A tryptophan on a loop of the ribonuclease P protein component from Bdellovibrionales was the most distinctive residue of this site, offering a 63-residue minibinder a broad aromatic face amid several basic side chains.

Target: MESNAPFVLKRNSEFLELKKQGRRFWPTSWLLLNYRHRPEGSIRFGVTASRKVGSAVVRNKLKRWCREFFRDFAKSDRGYGVEINVIFKPIDRGFYKGLSHDEFLKALNRGIETLRKPVSPGRADPARDVSHAPDNSSGR

Starting binder: QRNKDWSYFTKEDAEEMLEQIMSGEGGEELLPNFAQMLEYFKKQGYEELAELYEEFLKWRRSQ

Predicted complex (target, then binder):
Amino acid sequence: MESNAPFVLKRNSEFLELKKQGRRFWPTSWLLLNYRHRPEGSIRFGVTASRKVGSAVVRNKLKRWCREFFRDFAKSDRGYGVEINVIFKPIDRGFYKGLSHDEFLKALNRGIETLRKPVSPGRADPARDVSHAPDNSSGR
Amino acid sequence: QRNKDWSYFTKEDAEEMLEQIMSGEGGEELLPNFAQMLEYFKKQGYEELAELYEEFLKWRRSQ
Repeated sequence: MESNAPFVLKRNSEFLELKKQGRRFWPTSWLLLNYRHRPEGSIRFGVTASRKVGSAVVRNKLKRWCREFFRDFAKSDRGYGVEINVIFKPIDRGFYKGLSHDEFLKALNRGIETLRKPVSPGRADPARDVSHAPDNSSGR
Repeated sequence: QRNKDWSYFTKEDAEEMLEQIMSGEGGEELLPNFAQMLEYFKKQGYEELAELYEEFLKWRRSQ
């Protein structure tokens, strides 16, 4: 249903607010998800891919892959709401050019599946999870 | 996997990855590259991450 299509974040203020208020999760060392859940539902997403990620052709491919992913995801899970910035970290010039669609999908799917799980009481403070070593939760 | 230019990562990025590994939520996919990142930051004079990771590994083995 096209009326439920994901909204694309474009304004710098939207990205800045998400950076300040959202959480971060690394599905892999090259992919960072900055996100916050939306209790009212719906998908709002943005893509960060600097020129160090690759050429305009490569960066546009990554953006298209994200648009397709969230369009399909919104259809398959109509109740789930998230505002998310998909951040591609630079690695080297050839990494993203050589990245397969399957590798991309595996990473983003793992990220979204993790974000959908209920957060344990210690997720905002990893040191509080009883399955892990204690630490100083001085940062957040 | 190739040793790549870790200079695109901040020490804050590495701290977050370590926290994620320690939390047990999605950390396994970070492990193949994390040792390389720790060596990079260790050479930059920031050894705290490696020390924390060593303590975490000791704790995990003692479970």

All structures and binding changes here came from a prediction model, not from measurement. Initially, binder Phe9, Asp13, Met17, Gln20 and Leu30 surrounded that tryptophan, target Trp26. Below, residues belong to the binder unless assigned to the target, and the incumbent is the best design so far.

## Variant 1

The p.Lys4His/p.Phe9Glu/p.Glu25Pro variant looked like a far worse predicted binder than the start. No reliable complex emerged. Phe9 had nestled against target Trp26, Ser29, Lys89 and Ile91, while Lys4 and Glu25 had formed salt bridges with target Asp92 and Arg123. Burying a carboxylate in place of the ring was plausibly costly, though any of the mutations could have contributed.

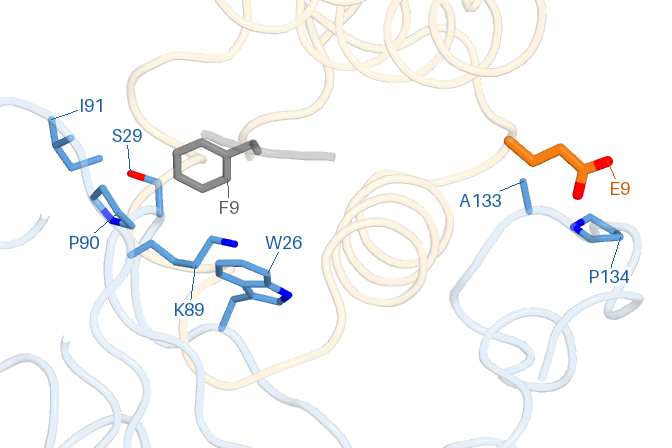
Here p.Phe9Glu is overlaid on the earlier pose, old side chain gray and new orange, with target residues including Trp26, Lys89 and Ile91 in blue. Here and below, any dashes link polar atoms that lie close in one sampled model; only those that persist from model to model count as bonds in the text.

## Variant 2

In the model, p.Glu12Gln/p.Gln36Ser rendered the binder more potent, making this the incumbent. Neither helical position touched the target consistently before or after, so the contacts left the gain unexplained.

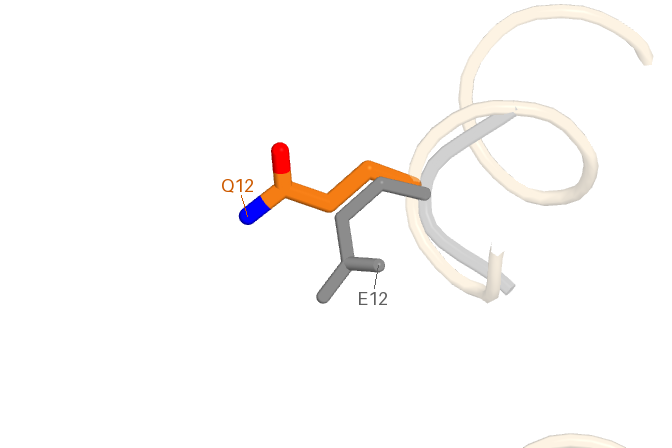
The p.Glu12Gln site is shown, with no target residue near enough to draw.

## Variant 3

The predicted binding of p.Lys4Arg/p.Tyr8Asn was judged better, and both mutations were kept. Lys4 had lost its hold in the incumbent; Arg4 restored the salt bridge to target Asp92. Asn8 hydrogen-bonded to target Lys52, where tyrosine had only packed, and preserved the contacts with target Lys89 and Pro90. Asp5 and Trp6 also gained contacts, suggesting a better-seated loop.

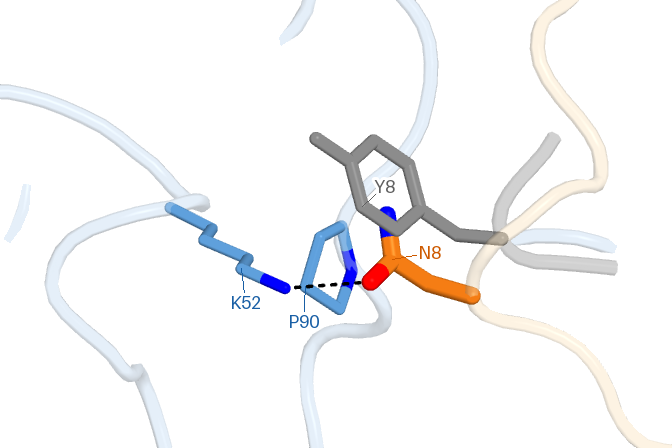
The p.Tyr8Asn site appears beside target Lys52 and Pro90.

## Variant 4

The p.Asp13Trp/p.Glu25Asp variant looked far worse than the incumbent in the prediction. It could not be placed with confidence. Glu25 had only grazed target Phe25, but Asp13 had bridged target Arg24 and Lys89, so swapping that small acid for a bulky, neutral ring was the likelier cause.

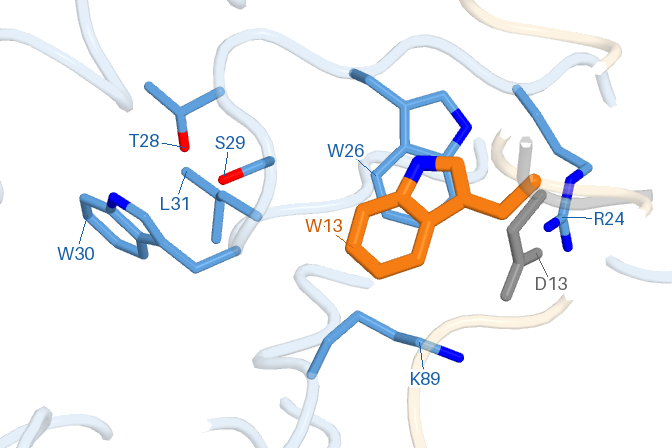
The earlier pose carries p.Asp13Trp among target Arg24, Trp26 and Lys89.

## Variant 5

Introducing p.Phe9Glu/p.Asp13Ala/p.Asn33Arg left the binder far less potent, as modelled. No dependable pose remained. The Phe9 ring, the Asp13 charge and the Asn33 amide, which had hydrogen-bonded to target Ser29, all went together, so their costs could not be separated.

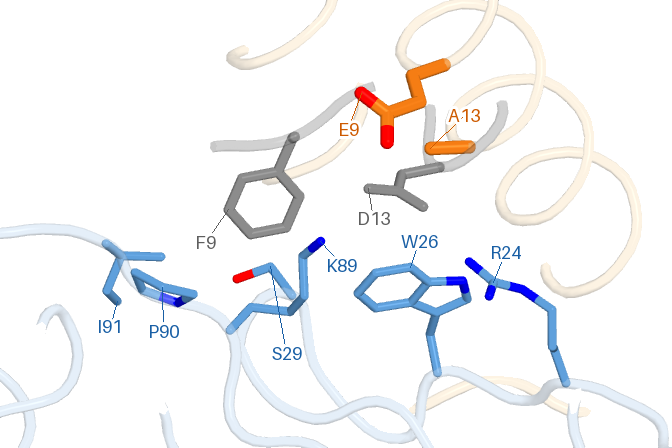
Both p.Phe9Glu and p.Asp13Ala are superimposed on the earlier pose near target Arg24, Trp26 and Lys89.

## Variant 6

Computed binding for p.Glu25Thr/p.Gly27Ser/p.Ala50Arg was judged better, and it became the incumbent. Thr25 rested against target Phe25, which glutamate had merely brushed; positions 27 and 50 had no persistent contacts. A compact, uncharged residue may have suited that aromatic neighbour, but its effect was not isolated.

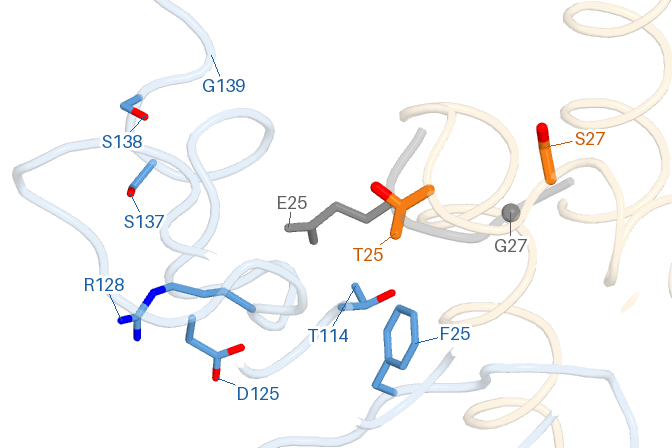
This view shows p.Glu25Thr/p.Gly27Ser with target residues including Phe25 and Thr114.

## Variant 7

The p.Leu30Thr/p.Asn33Lys variant looked like a far worse predicted binder. Its placement was uncertain. On the second helix, Leu30 had leaned on target Thr28 and Asn33 had hydrogen-bonded to target Ser29. Threonine offered less hydrophobic surface, and lysine may have crowded the target loop.

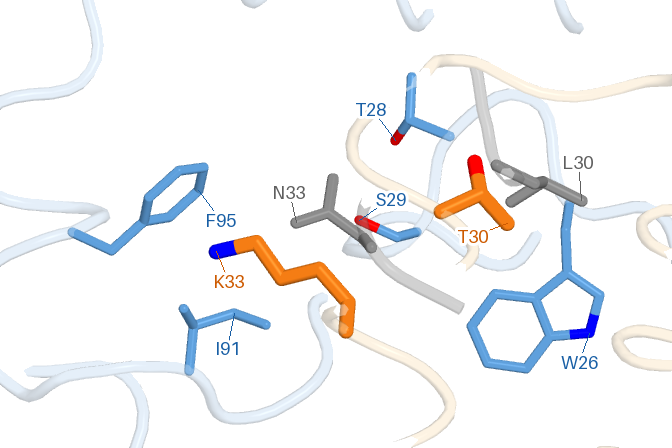
The p.Leu30Thr/p.Asn33Lys pair is drawn with target Trp26, Thr28 and Ser29.

## Variant 8

With p.Asn3Met/p.Met17Leu/p.Glu19Met, predicted potency fell steeply. Leu17 kept methionine's contact with target Trp26 but no longer reached target Ser29, and Arg4 lost its salt bridge. Position 3 stayed marginal and position 19 unengaged. The shorter, branched leucine perhaps filled the space poorly.

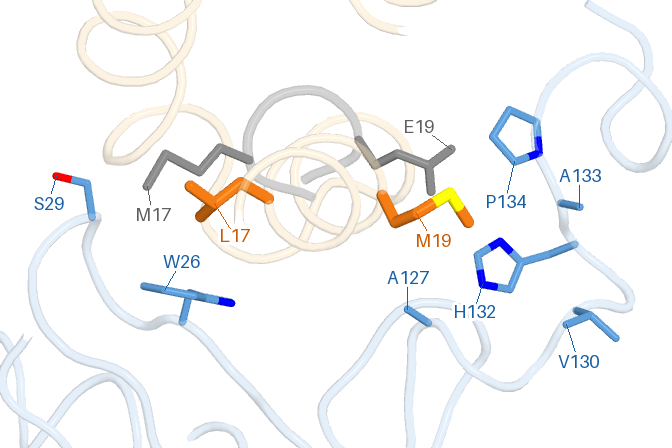
Target Trp26 and Ser29 are among the residues drawn around p.Met17Leu/p.Glu19Met.

## Variant 9

Modelled binding for p.Asp5Ile/p.Met17Trp was judged about equivalent, so the incumbent stayed. Trp17, like methionine, reached target Trp26 and Ser29. Ile5 traded a backbone hydrogen bond to target Asp92 for packing against target Ile91. The pose shifted and Arg4, Trp6 and Phe9 shed contacts, so gains and losses may have cancelled.

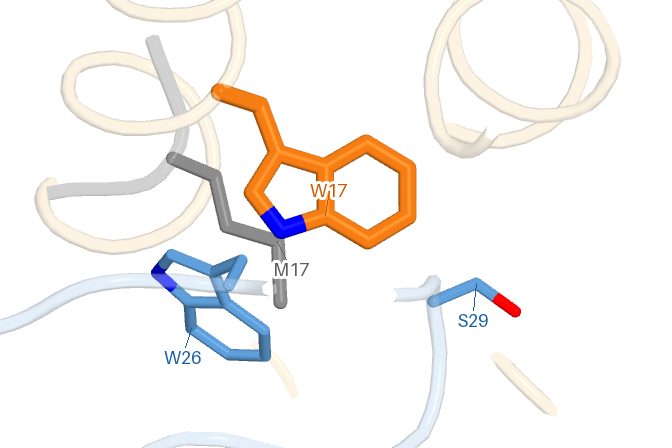
The p.Met17Trp site is shown against target Trp26 and Ser29.

## Variant 10

The p.Glu19Leu/p.Gln20Phe/p.Glu29Pro variant looked far worse in the model. It found no convincing pose. Gln20 had hydrogen-bonded to the backbone of target Trp26, which a phenyl side chain cannot do. Proline also removed the acid that had paired with target Arg110 and might have strained the second helix.

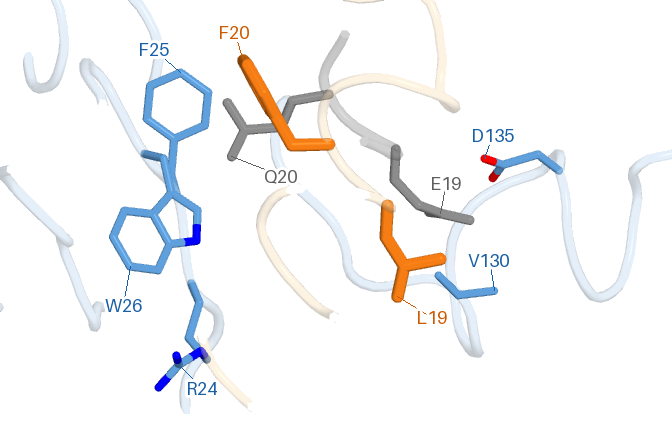
The earlier pose is overlaid with p.Glu19Leu/p.Gln20Phe near target Arg24, Phe25 and Trp26.

## Variant 11

The combination p.Trp6Ser/p.Asp13Phe/p.Met17Val was predicted to render the binder far less potent. Its docking was unreliable. Trp6 and Met17, both formerly against target Ser29, shrank, while Asp13 again lost the charge that probably made it suit target Arg24 and Lys89.

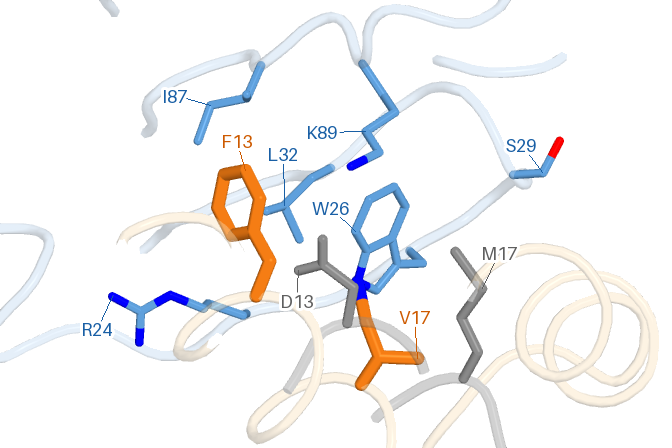
Here p.Asp13Phe/p.Met17Val appears with target Arg24, Trp26, Ser29 and Lys89.

## Variant 12

Predicted binding for p.Gln1Asn/p.Glu28Pro/p.Tyr53Arg was judged better, and all were carried forward. None of these positions had held the target steadily, and afterwards only Pro28 skimmed target Arg110. Proline may have steadied the start of the second helix, but the contacts explained little.

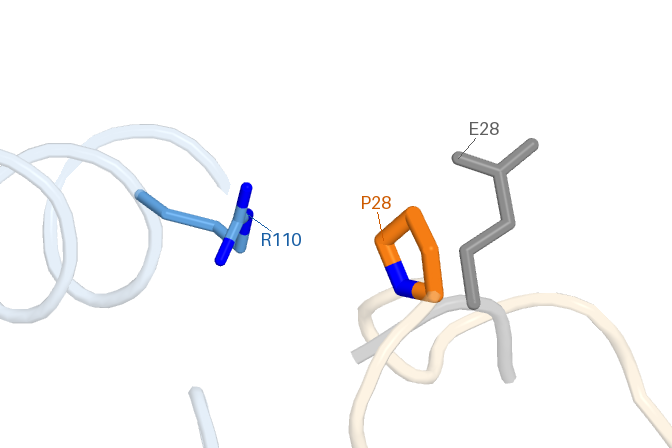
The p.Glu28Pro site is pictured with target Arg110.

## Variant 13

The p.Glu15Leu/p.Phe34Leu variant looked like a worse predicted binder than the incumbent. Neither position had lasting target contacts in either design. Altered packing within the binder was one possible, unconfirmed cause.

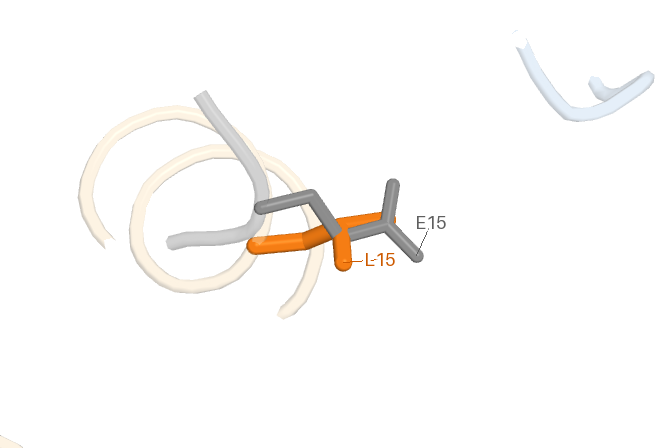
This close-up shows p.Glu15Leu, with no target residue in drawing range.

## Variant 14

As computed, p.Asp5Arg/p.Gln20Asn made the binder far less potent. Arg5 formed a salt bridge with target Asp92 in place of a backbone hydrogen bond. Asn20 still met target Phe25 but lost both packing and hydrogen bonding with target Trp26, suggesting that glutamine's extra methylene supplied necessary reach.

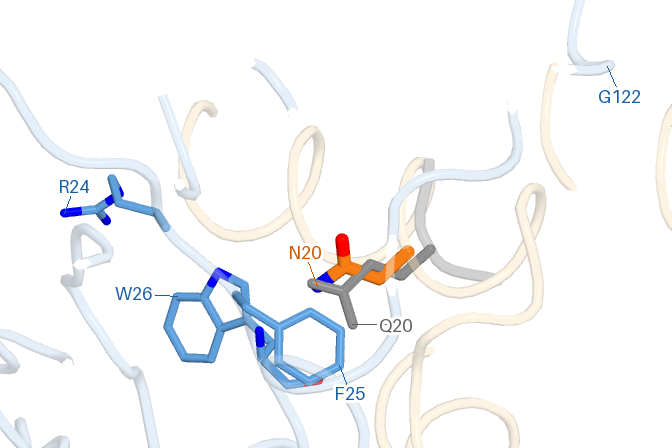
Target Arg24, Phe25 and Trp26 frame p.Gln20Asn.

## Variant 15

Expected binding for p.Glu19Ile/p.Glu29Leu was judged worse. Position 19 remained off the interface, and position 29 still only grazed target Thr28. The binder shifted, bringing Pro28 against target Arg110 while Arg4 lost packing with target Asp92. Removing acids may have reduced attraction to this basic target.

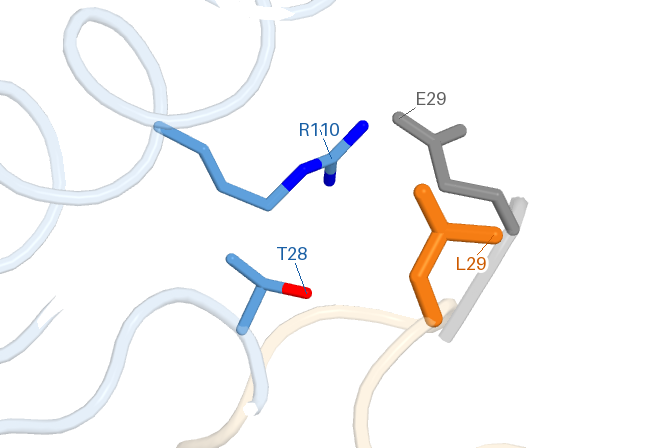
The p.Glu29Leu site is displayed with target Thr28 and Arg110.

## Variant 16

The p.Pro32Arg/p.Asn33Gly variant looked better in the prediction and took over as incumbent. Gly33 gave up the hydrogen bond to target Ser29, yet Leu30 now reached target Trp26, and Trp6 reached target Ile91. Position 32 stayed unengaged. Removing the asparagine side chain, the proline or both may have let the helix settle closer.

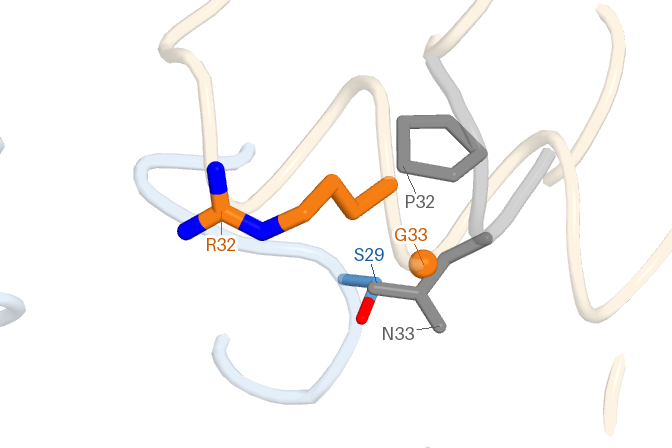
The p.Pro32Arg/p.Asn33Gly pair is shown near target Ser29.

## Variant 17

Adding p.Asp5Ser/p.Leu30Met/p.Phe34Val lowered the predicted potency. Met30 kept leucine's partners, but Ser5 left target Asp92 and Val34 lost a faint contact with target Ser29. The pose moved, and new hydrogen bonds elsewhere apparently failed to offset Arg4 losing its salt bridge and its packing against target Phe95.

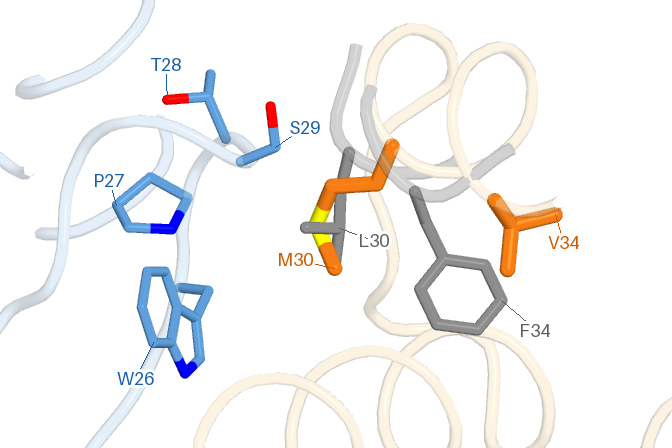
Here p.Leu30Met/p.Phe34Val appears alongside target Trp26, Pro27, Thr28 and Ser29.

## What the predictions favored

Variant 16 was the overall best, predicted to bind far better than the start. It combined the mutations of variants 2, 3, 6, 12 and 16.

Final binder: NRNRDWSNFTKQDAEEMLEQIMSGTGSPELLRGFASMLEYFKKQGYEELRELREEFLKWRRSQ

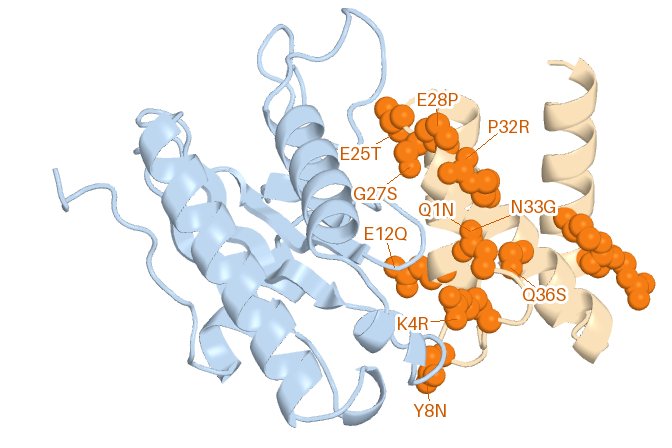
The final complex shows the target in pale blue and the binder in pale orange, with side chains changed from the start as orange spheres.

The predictions favored enclosing target Trp26 with an aromatic Phe9, a hydrophobic Leu30 and a residue at 17 long enough to reach target Ser29 too. Around that core, acidic Asp13 paired with target Arg24 and Lys89, Glu16 also paired with target Arg24, and the Gln20 amide reached the backbone of target Trp26. In the binder's first loop, Arg4 supplied a positive charge for target Asp92, Trp6 covered target Ile91, and polar Asn8 engaged target Lys52.

The predictions disfavored variants with an acid at 9, replacements for Asp13 or Gln20, shorter branched residues at 17, long basic residues at 33, or smaller aliphatic residues at 34. Because mutations always came in groups, each of these single-position preferences remained an inference.